Editing a minibinder against a STAS/SEC14 domain protein

The target was a STAS/SEC14 domain-containing protein from Marinifaba aquimaris.

Target sequence: MTTHTLSFGTITLLQKDIAEVIVNDGVEMNLEMVETYHQFLLENMPESFSLLINKKNAYTYSFEAQLQLATLTQINSMAVLVYSNISAAATKNLATMPRAIPWKLEVFNDRKNAIKWLQKKQNYTN

Starting binder sequence: DDEFDRLRRELRVLQRRIPADDRDALNFIKQLLQNVKDFKRNIKDPRERRREARRIRKRIEEIREDLRKQ

Predicted structure:
Amino acid sequence: MTTHTLSFGTITLLQKDIAEVIVNDGVEMNLEMVETYHQFLLENMPESFSLLINKKNAYTYSFEAQLQLATLTQINSMAVLVYSNISAAATKNLATMPRAIPWKLEVFNDRKNAIKWLQKKQNYTN
Amino acid sequence: DDEFDRLRRELRVLQRRIPADDRDALNFIKQLLQNVKDFKRNIKDPRERRREARRIRKRIEEIREDLRKQ
């Protein structure tokens, strides 16, 4: 398992086609950070991959970042691991933003179940 | 009396009620305040403005409900 550190968080390759994303506490994700995040994914992941978005830390997004976040066609699915009902509500709020590519997203409070769901989604697509 | 101005005021009142160690609630309110500011500035269509304002009001109620459970 390889962990890559970016200025705003870490990305850990859980398997060749699944990565875990952790954003640092207190970050406001901006468009430049989203672009860096997407470039990393395109350079390091296969043509179809899925993401475990681990919301262990609290962070926000600029308006422009919310619109652009996770709009890559290569993203097959996203499992969002949350640690409170409020973080789940925040995730659902973010998911309602209008985007060119709709998210395939599910919210989880159990890491093992989130990973199983991603593996199932990725195996079905592969 | 713009609906987004009312939402901003409600969010600020709610923010004061959140315990300092409830990082998720404080963070969500911070995000909603930013959204209100950006929606007021960027959304021109009255239907879209009303729809987004209703979504934010629903989120405020979710935060209030969470406070009652604490």

All structures and binding outcomes here were predicted by computer, and none was measured in an assay.

1. Changing binder asparagine 27 to histidine seemed to diminish predicted affinity, so the starting design remained the baseline. In helix 2, Asn27 had rested against target Ala58 and Tyr59 and hydrogen-bonded to the Tyr59 backbone. Histidine met target Gly26 and Ala58 without that bond, a plausible reason for the decline.

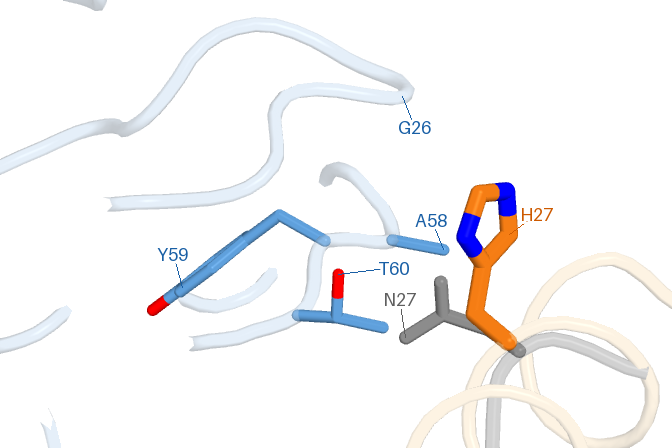
Asparagine 27 (gray) to histidine (orange), with target Gly26, Ala58, Tyr59 and Thr60 in blue. Only one of the repeated predictions is pictured each time, with dashes for its possible hydrogen bonds; the text follows the consensus of the predictions, so the two can differ.

2. For leucine 32 to phenylalanine, aspartate 38 to tyrosine and arginine 55 to glutamate together, predicted binding was far lower. The binder's Asp38 had leaned on target Phe63, while Leu32 and Arg55 grazed target Asn93 and Thr96, respectively. The mutant could not be placed reliably, leaving the cause unclear.

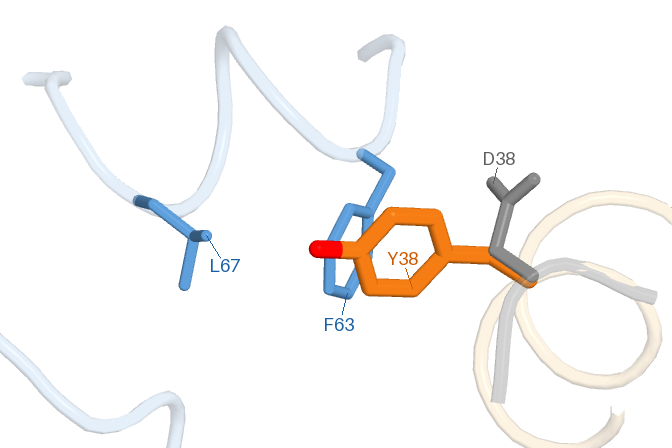
Aspartate 38 to tyrosine, overlaid on the baseline pose, near target Phe63 and Leu67.

3. Leucine 32 to aspartate received its computed verdict: a large loss. Leucine had only brushed target Asn93, yet aspartate found no lasting partner, and binder Phe28 lost target Ala89 and Asn93. A charge in place of this nonpolar side chain may have disturbed the neighboring packing.

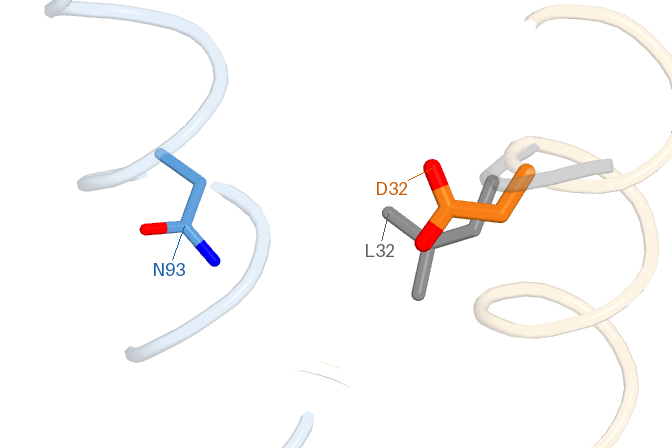
Leucine 32 to aspartate, beside target Asn93.

4. With phenylalanine 28 to isoleucine, the binder was predicted to bind far less avidly. The ring had reached from helix 2 across target Ile86, Ala89, Ala90 and Asn93, and the mutant had no dependable bound position. A smaller, branched side chain probably could not cover that helical surface.

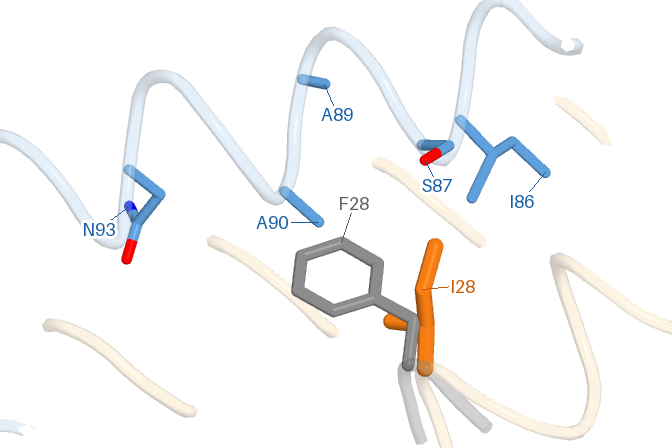
Phenylalanine 28 to isoleucine, with target Ile86, Ala89, Ala90 and Asn93.

5. Aspartate 38 to serine seemed to enhance predicted affinity greatly, and this mutant became the baseline. Both side chains lay against target Phe63, so the contacts alone did not explain the gain. Small, neutral serine may have avoided the cost of stripping water from a charge beside an aromatic ring.

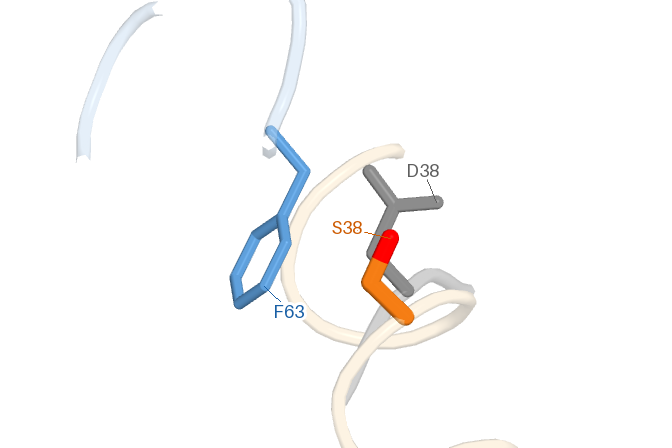
Aspartate 38 to serine, beside target Phe63.

6. For arginine 23 to serine, aspartate 24 to asparagine and glutamate 62 to tyrosine, modelled binding was lower. The binder gave up Arg23's salt bridge to target Asp25 and Asp24's hydrogen bond to target Ser84. Its Tyr62 settled on target Ala89 and its Lys30 paired with target Glu28, apparently without compensating. No single edit could be blamed.

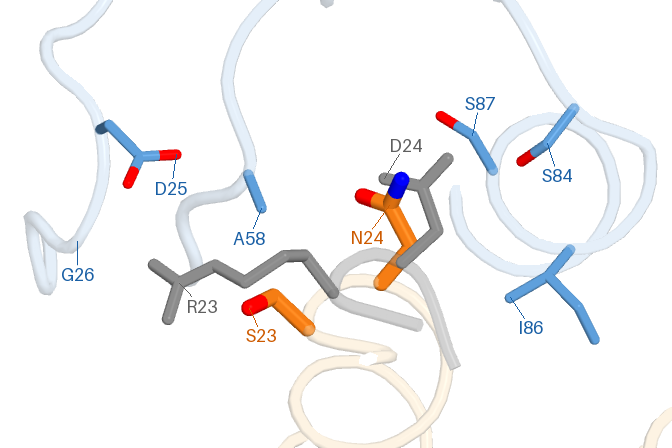
Arginine 23 to serine and aspartate 24 to asparagine, with target Asp25, Ala58, Ser84 and Ile86.

7. The computed verdict on aspartate 66 to phenylalanine was a loss. In helix 3, Asp66 had touched target Ile86, and the ring extended that contact to Asn85 and Ala89. The wider footprint offered no obvious reason for the decline.

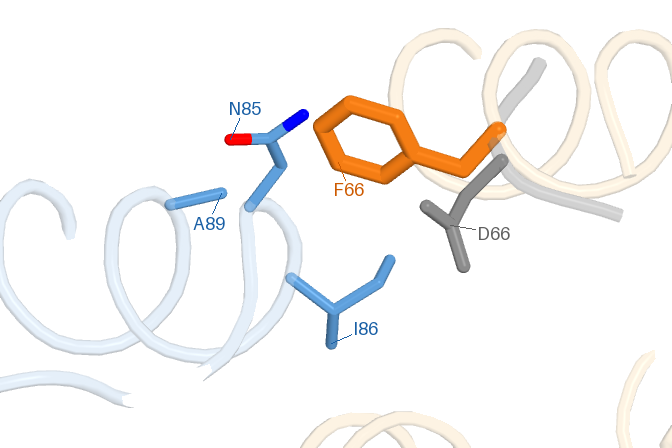
Aspartate 66 to phenylalanine, near target Asn85, Ile86 and Ala89.

8. With aspartate 66 to methionine, the binder was expected to bind less avidly. Methionine kept target Ile86 and added Asn85, while binder Ala25 also reached Ile86. Since both nonpolar replacements added contact yet fared worse, this position may have preferred a short or charged side chain.

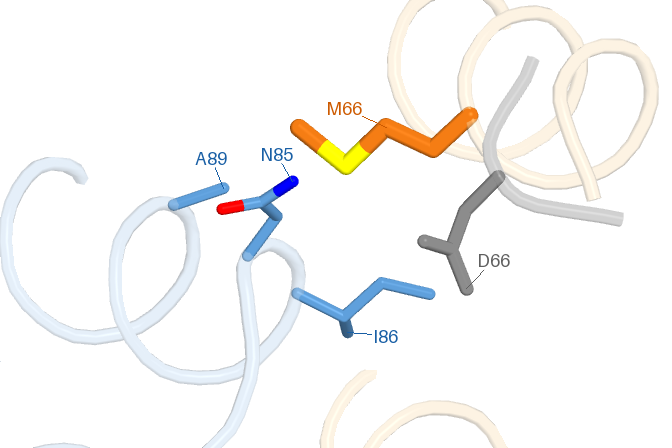
Aspartate 66 to methionine, near target Asn85, Ile86 and Ala89.

9. Isoleucine 63 to phenylalanine seemed to diminish predicted affinity sharply. This helix 3 position still touched target Ile86, but binder Asp66 no longer did, and binder Phe28 parted from target Ala89 and Asn93. The bulkier ring probably crowded its neighbors.

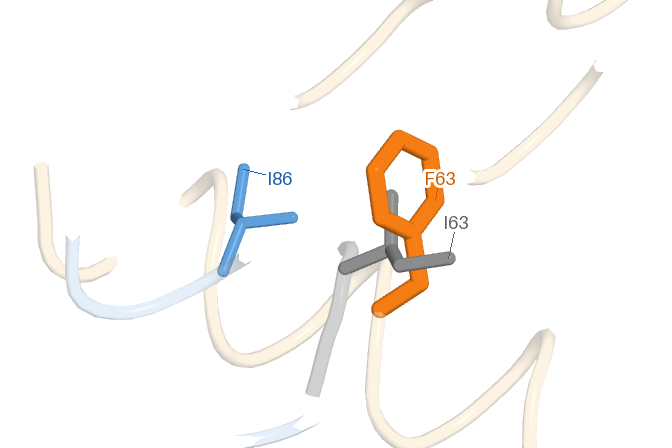
Isoleucine 63 to phenylalanine, beside target Ile86.

10. For lysine 30 to glutamate, computed binding was lower. Lysine had lain against target Thr60, whereas glutamate held no consistent contact, and binder Gln31 swapped target Thr60 and Tyr61 for Asn93. Repulsion from nearby target Glu28 may have shifted this part of helix 2.

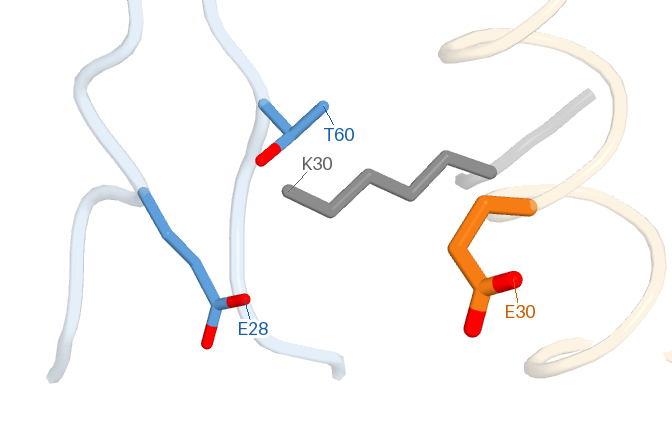
Lysine 30 to glutamate, with target Glu28 and Thr60.

11. Arginine 59 to proline drew a neutral verdict in the predictions, and the baseline stood. Arginine had packed against and hydrogen-bonded to target Asn93, which proline only skimmed. That bond appeared dispensable, and even proline's tendency to disrupt helices brought no evident penalty in helix 3.

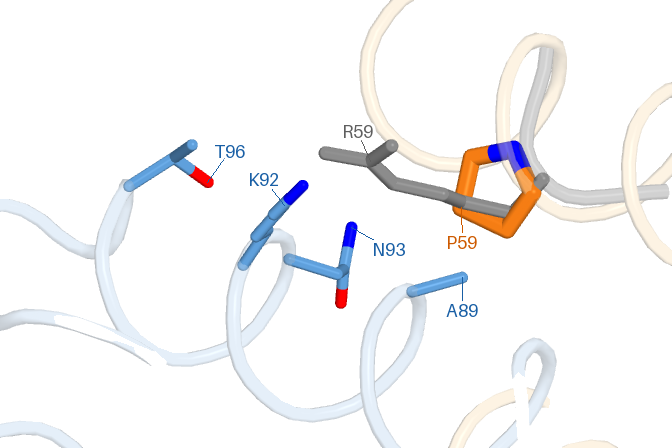
Arginine 59 to proline, with target Ala89, Lys92, Asn93 and Thr96.

12. With asparagine 27 to phenylalanine, the binder was predicted to bind more avidly, and Phe27 joined Ser38 in the baseline. Just before this edit, Asn27 had touched target Ala58 and Thr60 and hydrogen-bonded to the Ala58 backbone. The ring spread over target loop residues Gly26, Ala58, Tyr59 and Thr60. Its broad nonpolar face probably repaid the lost bond as the smaller, more polar histidine had not.

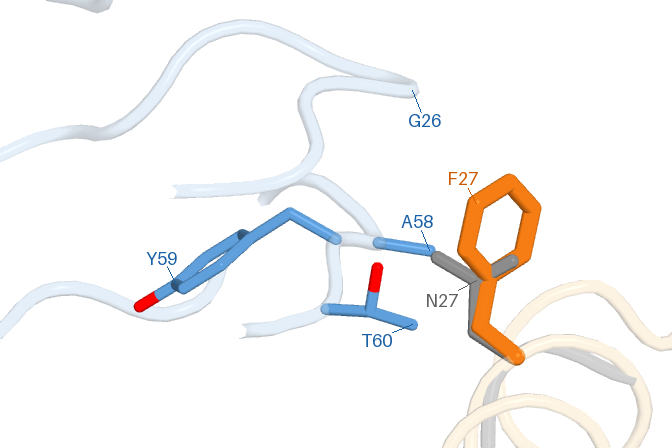
Asparagine 27 to phenylalanine, with target Gly26, Ala58, Tyr59 and Thr60.

13. Serine 38 to tyrosine seemed to reduce modelled affinity. Contact with target Phe63 persisted, but binder Lys30 and Gln31 left target Thr60 for other partners, and Gln31 lost its bond to the target Tyr61 backbone. The shift suggested that position 38 needed to be small as well as uncharged.

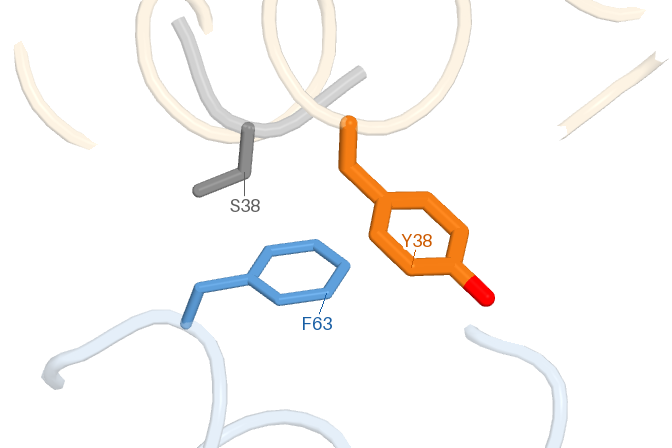
Serine 38 to tyrosine, beside target Phe63.

14. For phenylalanine 27 to glutamine, leucine 32 to glutamine and arginine 59 to asparagine, predicted binding was steady, and the baseline was kept. Gln27 lost target Gly26 but retained Ala58, Tyr59 and Thr60. Gln32 grazed target Asn93 as leucine had, and Asn59 touched it without arginine's hydrogen bond. These neutral polar residues appeared tolerable together, though opposing effects could have cancelled.

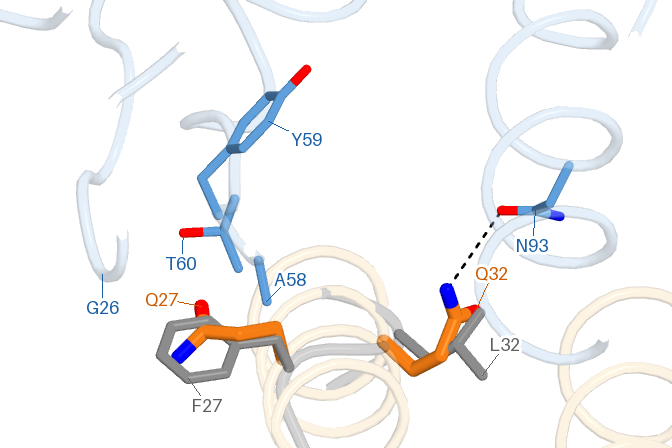
Phenylalanine 27 and leucine 32 each to glutamine, with target Ala58, Tyr59, Thr60 and Asn93.

15. Phenylalanine 28 to valine, phenylalanine 39 to valine and glutamate 62 to aspartate were assessed together. The computed verdict was a large loss. Of the rings' target partners, Val28 kept only Ile86, and Val39 kept Phe63 but lost Met97. Asp62 made no lasting contact. Lost aromatic coverage was the likely cause, although the edits were not separated.

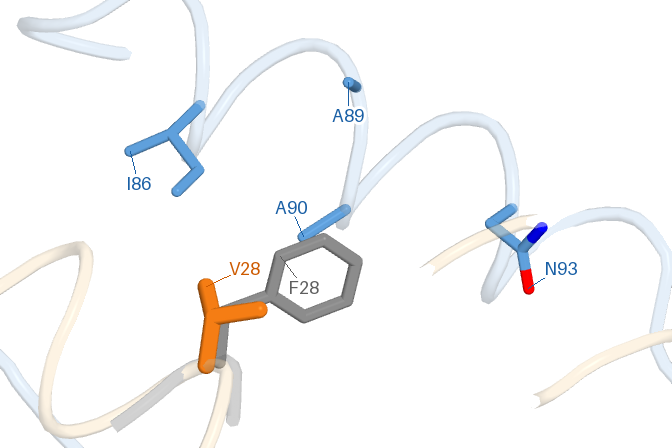
Phenylalanine 28 to valine, with target Ile86, Ala89, Ala90 and Asn93.

16. With phenylalanine 27 to methionine, phenylalanine 28 to valine and glutamine 34 to histidine, the binder was expected to bind far less avidly. Met27 lost target Gly26 and Tyr59, and Val28 again reached only target Ile86. His34 exchanged target Ser62 and a bond to the Phe63 backbone for Glu28. Each edit could have contributed, but the result fitted the earlier sensitivity of position 28.

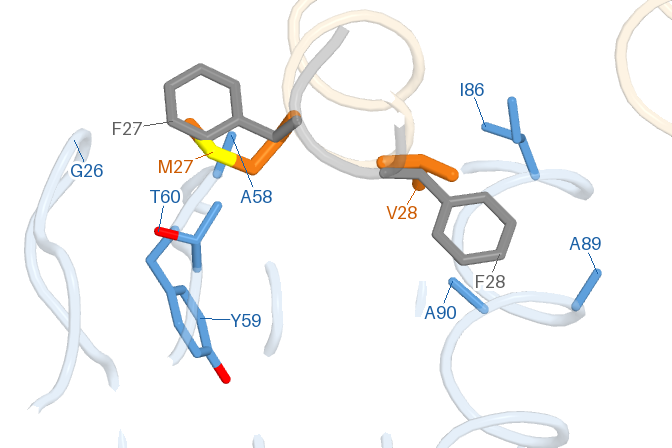
Phenylalanine 27 to methionine and phenylalanine 28 to valine, with target Ala58, Thr60, Ile86 and Ala89.

17. Glutamine 31 to methionine, arginine 59 to glycine and glutamate 62 to aspartate seemed to enhance predicted affinity, and all three entered the baseline. In helix 2, Gln31 had touched target Thr60 and Tyr61 and bonded to the latter's backbone. Methionine instead nestled against target Tyr61, Gln66 and Leu94, plausibly a good site for a flexible nonpolar chain. Gly59 gave up the hydrogen bond to target Asn93, which bonded to the backbone of binder Arg55 instead. Asp62 settled on target Ala89, and binder Lys30 gained a salt bridge to target Glu28. The credit belonged to the combination.

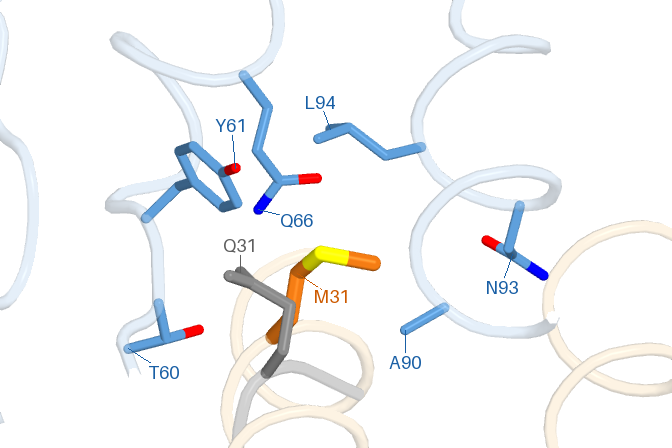
Glutamine 31 to methionine, with target Thr60, Tyr61, Gln66 and Leu94.

18. For aspartate 24 to asparagine, modelled binding was about the same, and the baseline kept aspartate. A hydrogen bond to target Ser84 gave way to contact with target Ala58, suggesting that neither the bond nor the charge was essential.

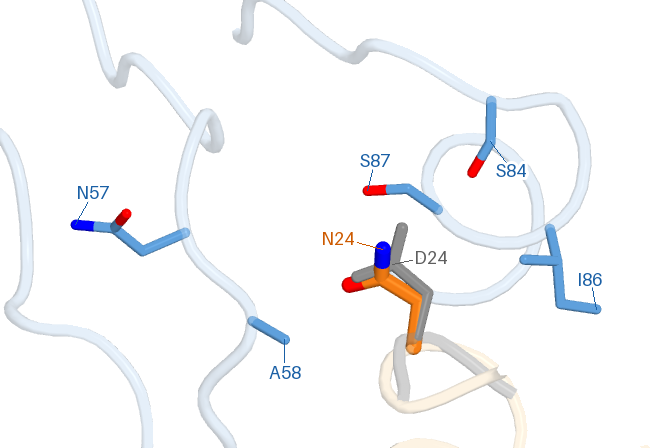
Aspartate 24 to asparagine, near target Ala58, Ser84 and Ile86.

19. Aspartate 24 to leucine, methionine 31 to isoleucine and leucine 32 to glycine received a joint computed verdict: a large loss. No trustworthy complex emerged to explain it. Leucine could not reproduce the bond to target Ser84, branched isoleucine may have fitted methionine's site poorly, and glycine may have loosened helix 2.

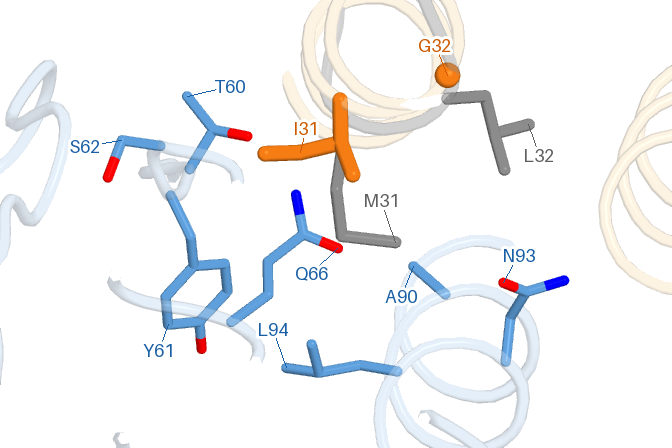
Methionine 31 to isoleucine and leucine 32 to glycine, overlaid on the baseline pose, with target Tyr61, Gln66, Asn93 and Leu94.

The best design was mutant 17, carrying Phe27, Met31, Ser38, Gly59 and Asp62. It was predicted to bind far better than the starting design, and its interface was modelled with confidence.

Final binder sequence: DDEFDRLRRELRVLQRRIPADDRDALFFIKMLLQNVKSFKRNIKDPRERRREARRIRKGIEDIREDLRKQ

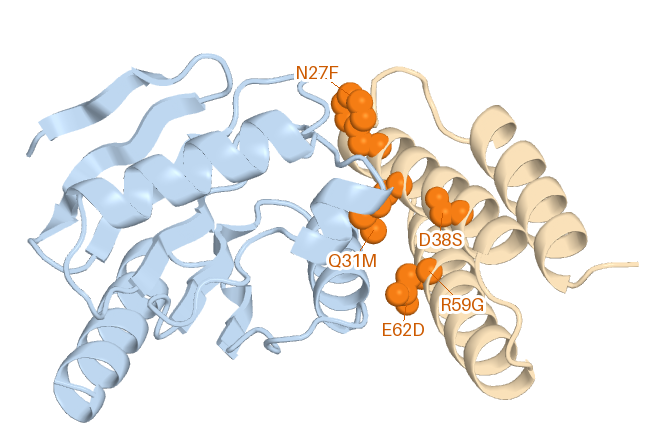
The final complex, with the target pale blue, the binder pale orange and side chains that differ from the start as orange spheres.

The predictions favored an interface carried mainly by binder helix 2. They most clearly called for the ring of Phe28 against target Ile86, Ala89, Ala90 and Asn93, and for a small, neutral residue at position 38 beside target Phe63. They also favored broad coverage of the target loops from position 27, with phenylalanine preferred to asparagine and glutamine tolerated in combination. Support for flexible, nonpolar Met31 near target Leu94, aromatic Phe39 near target Met97 and positive Arg23 opposite target Asp25 came only from combined edits. Binder positions 24 and 59 were more forgiving.

The changes to avoid, by these predictions, were negative charge at binder positions 30, 32 and 38, small branched residues at 28, bulky rings at 38 and 63, and large nonpolar residues at 66, even when they touched more of the target.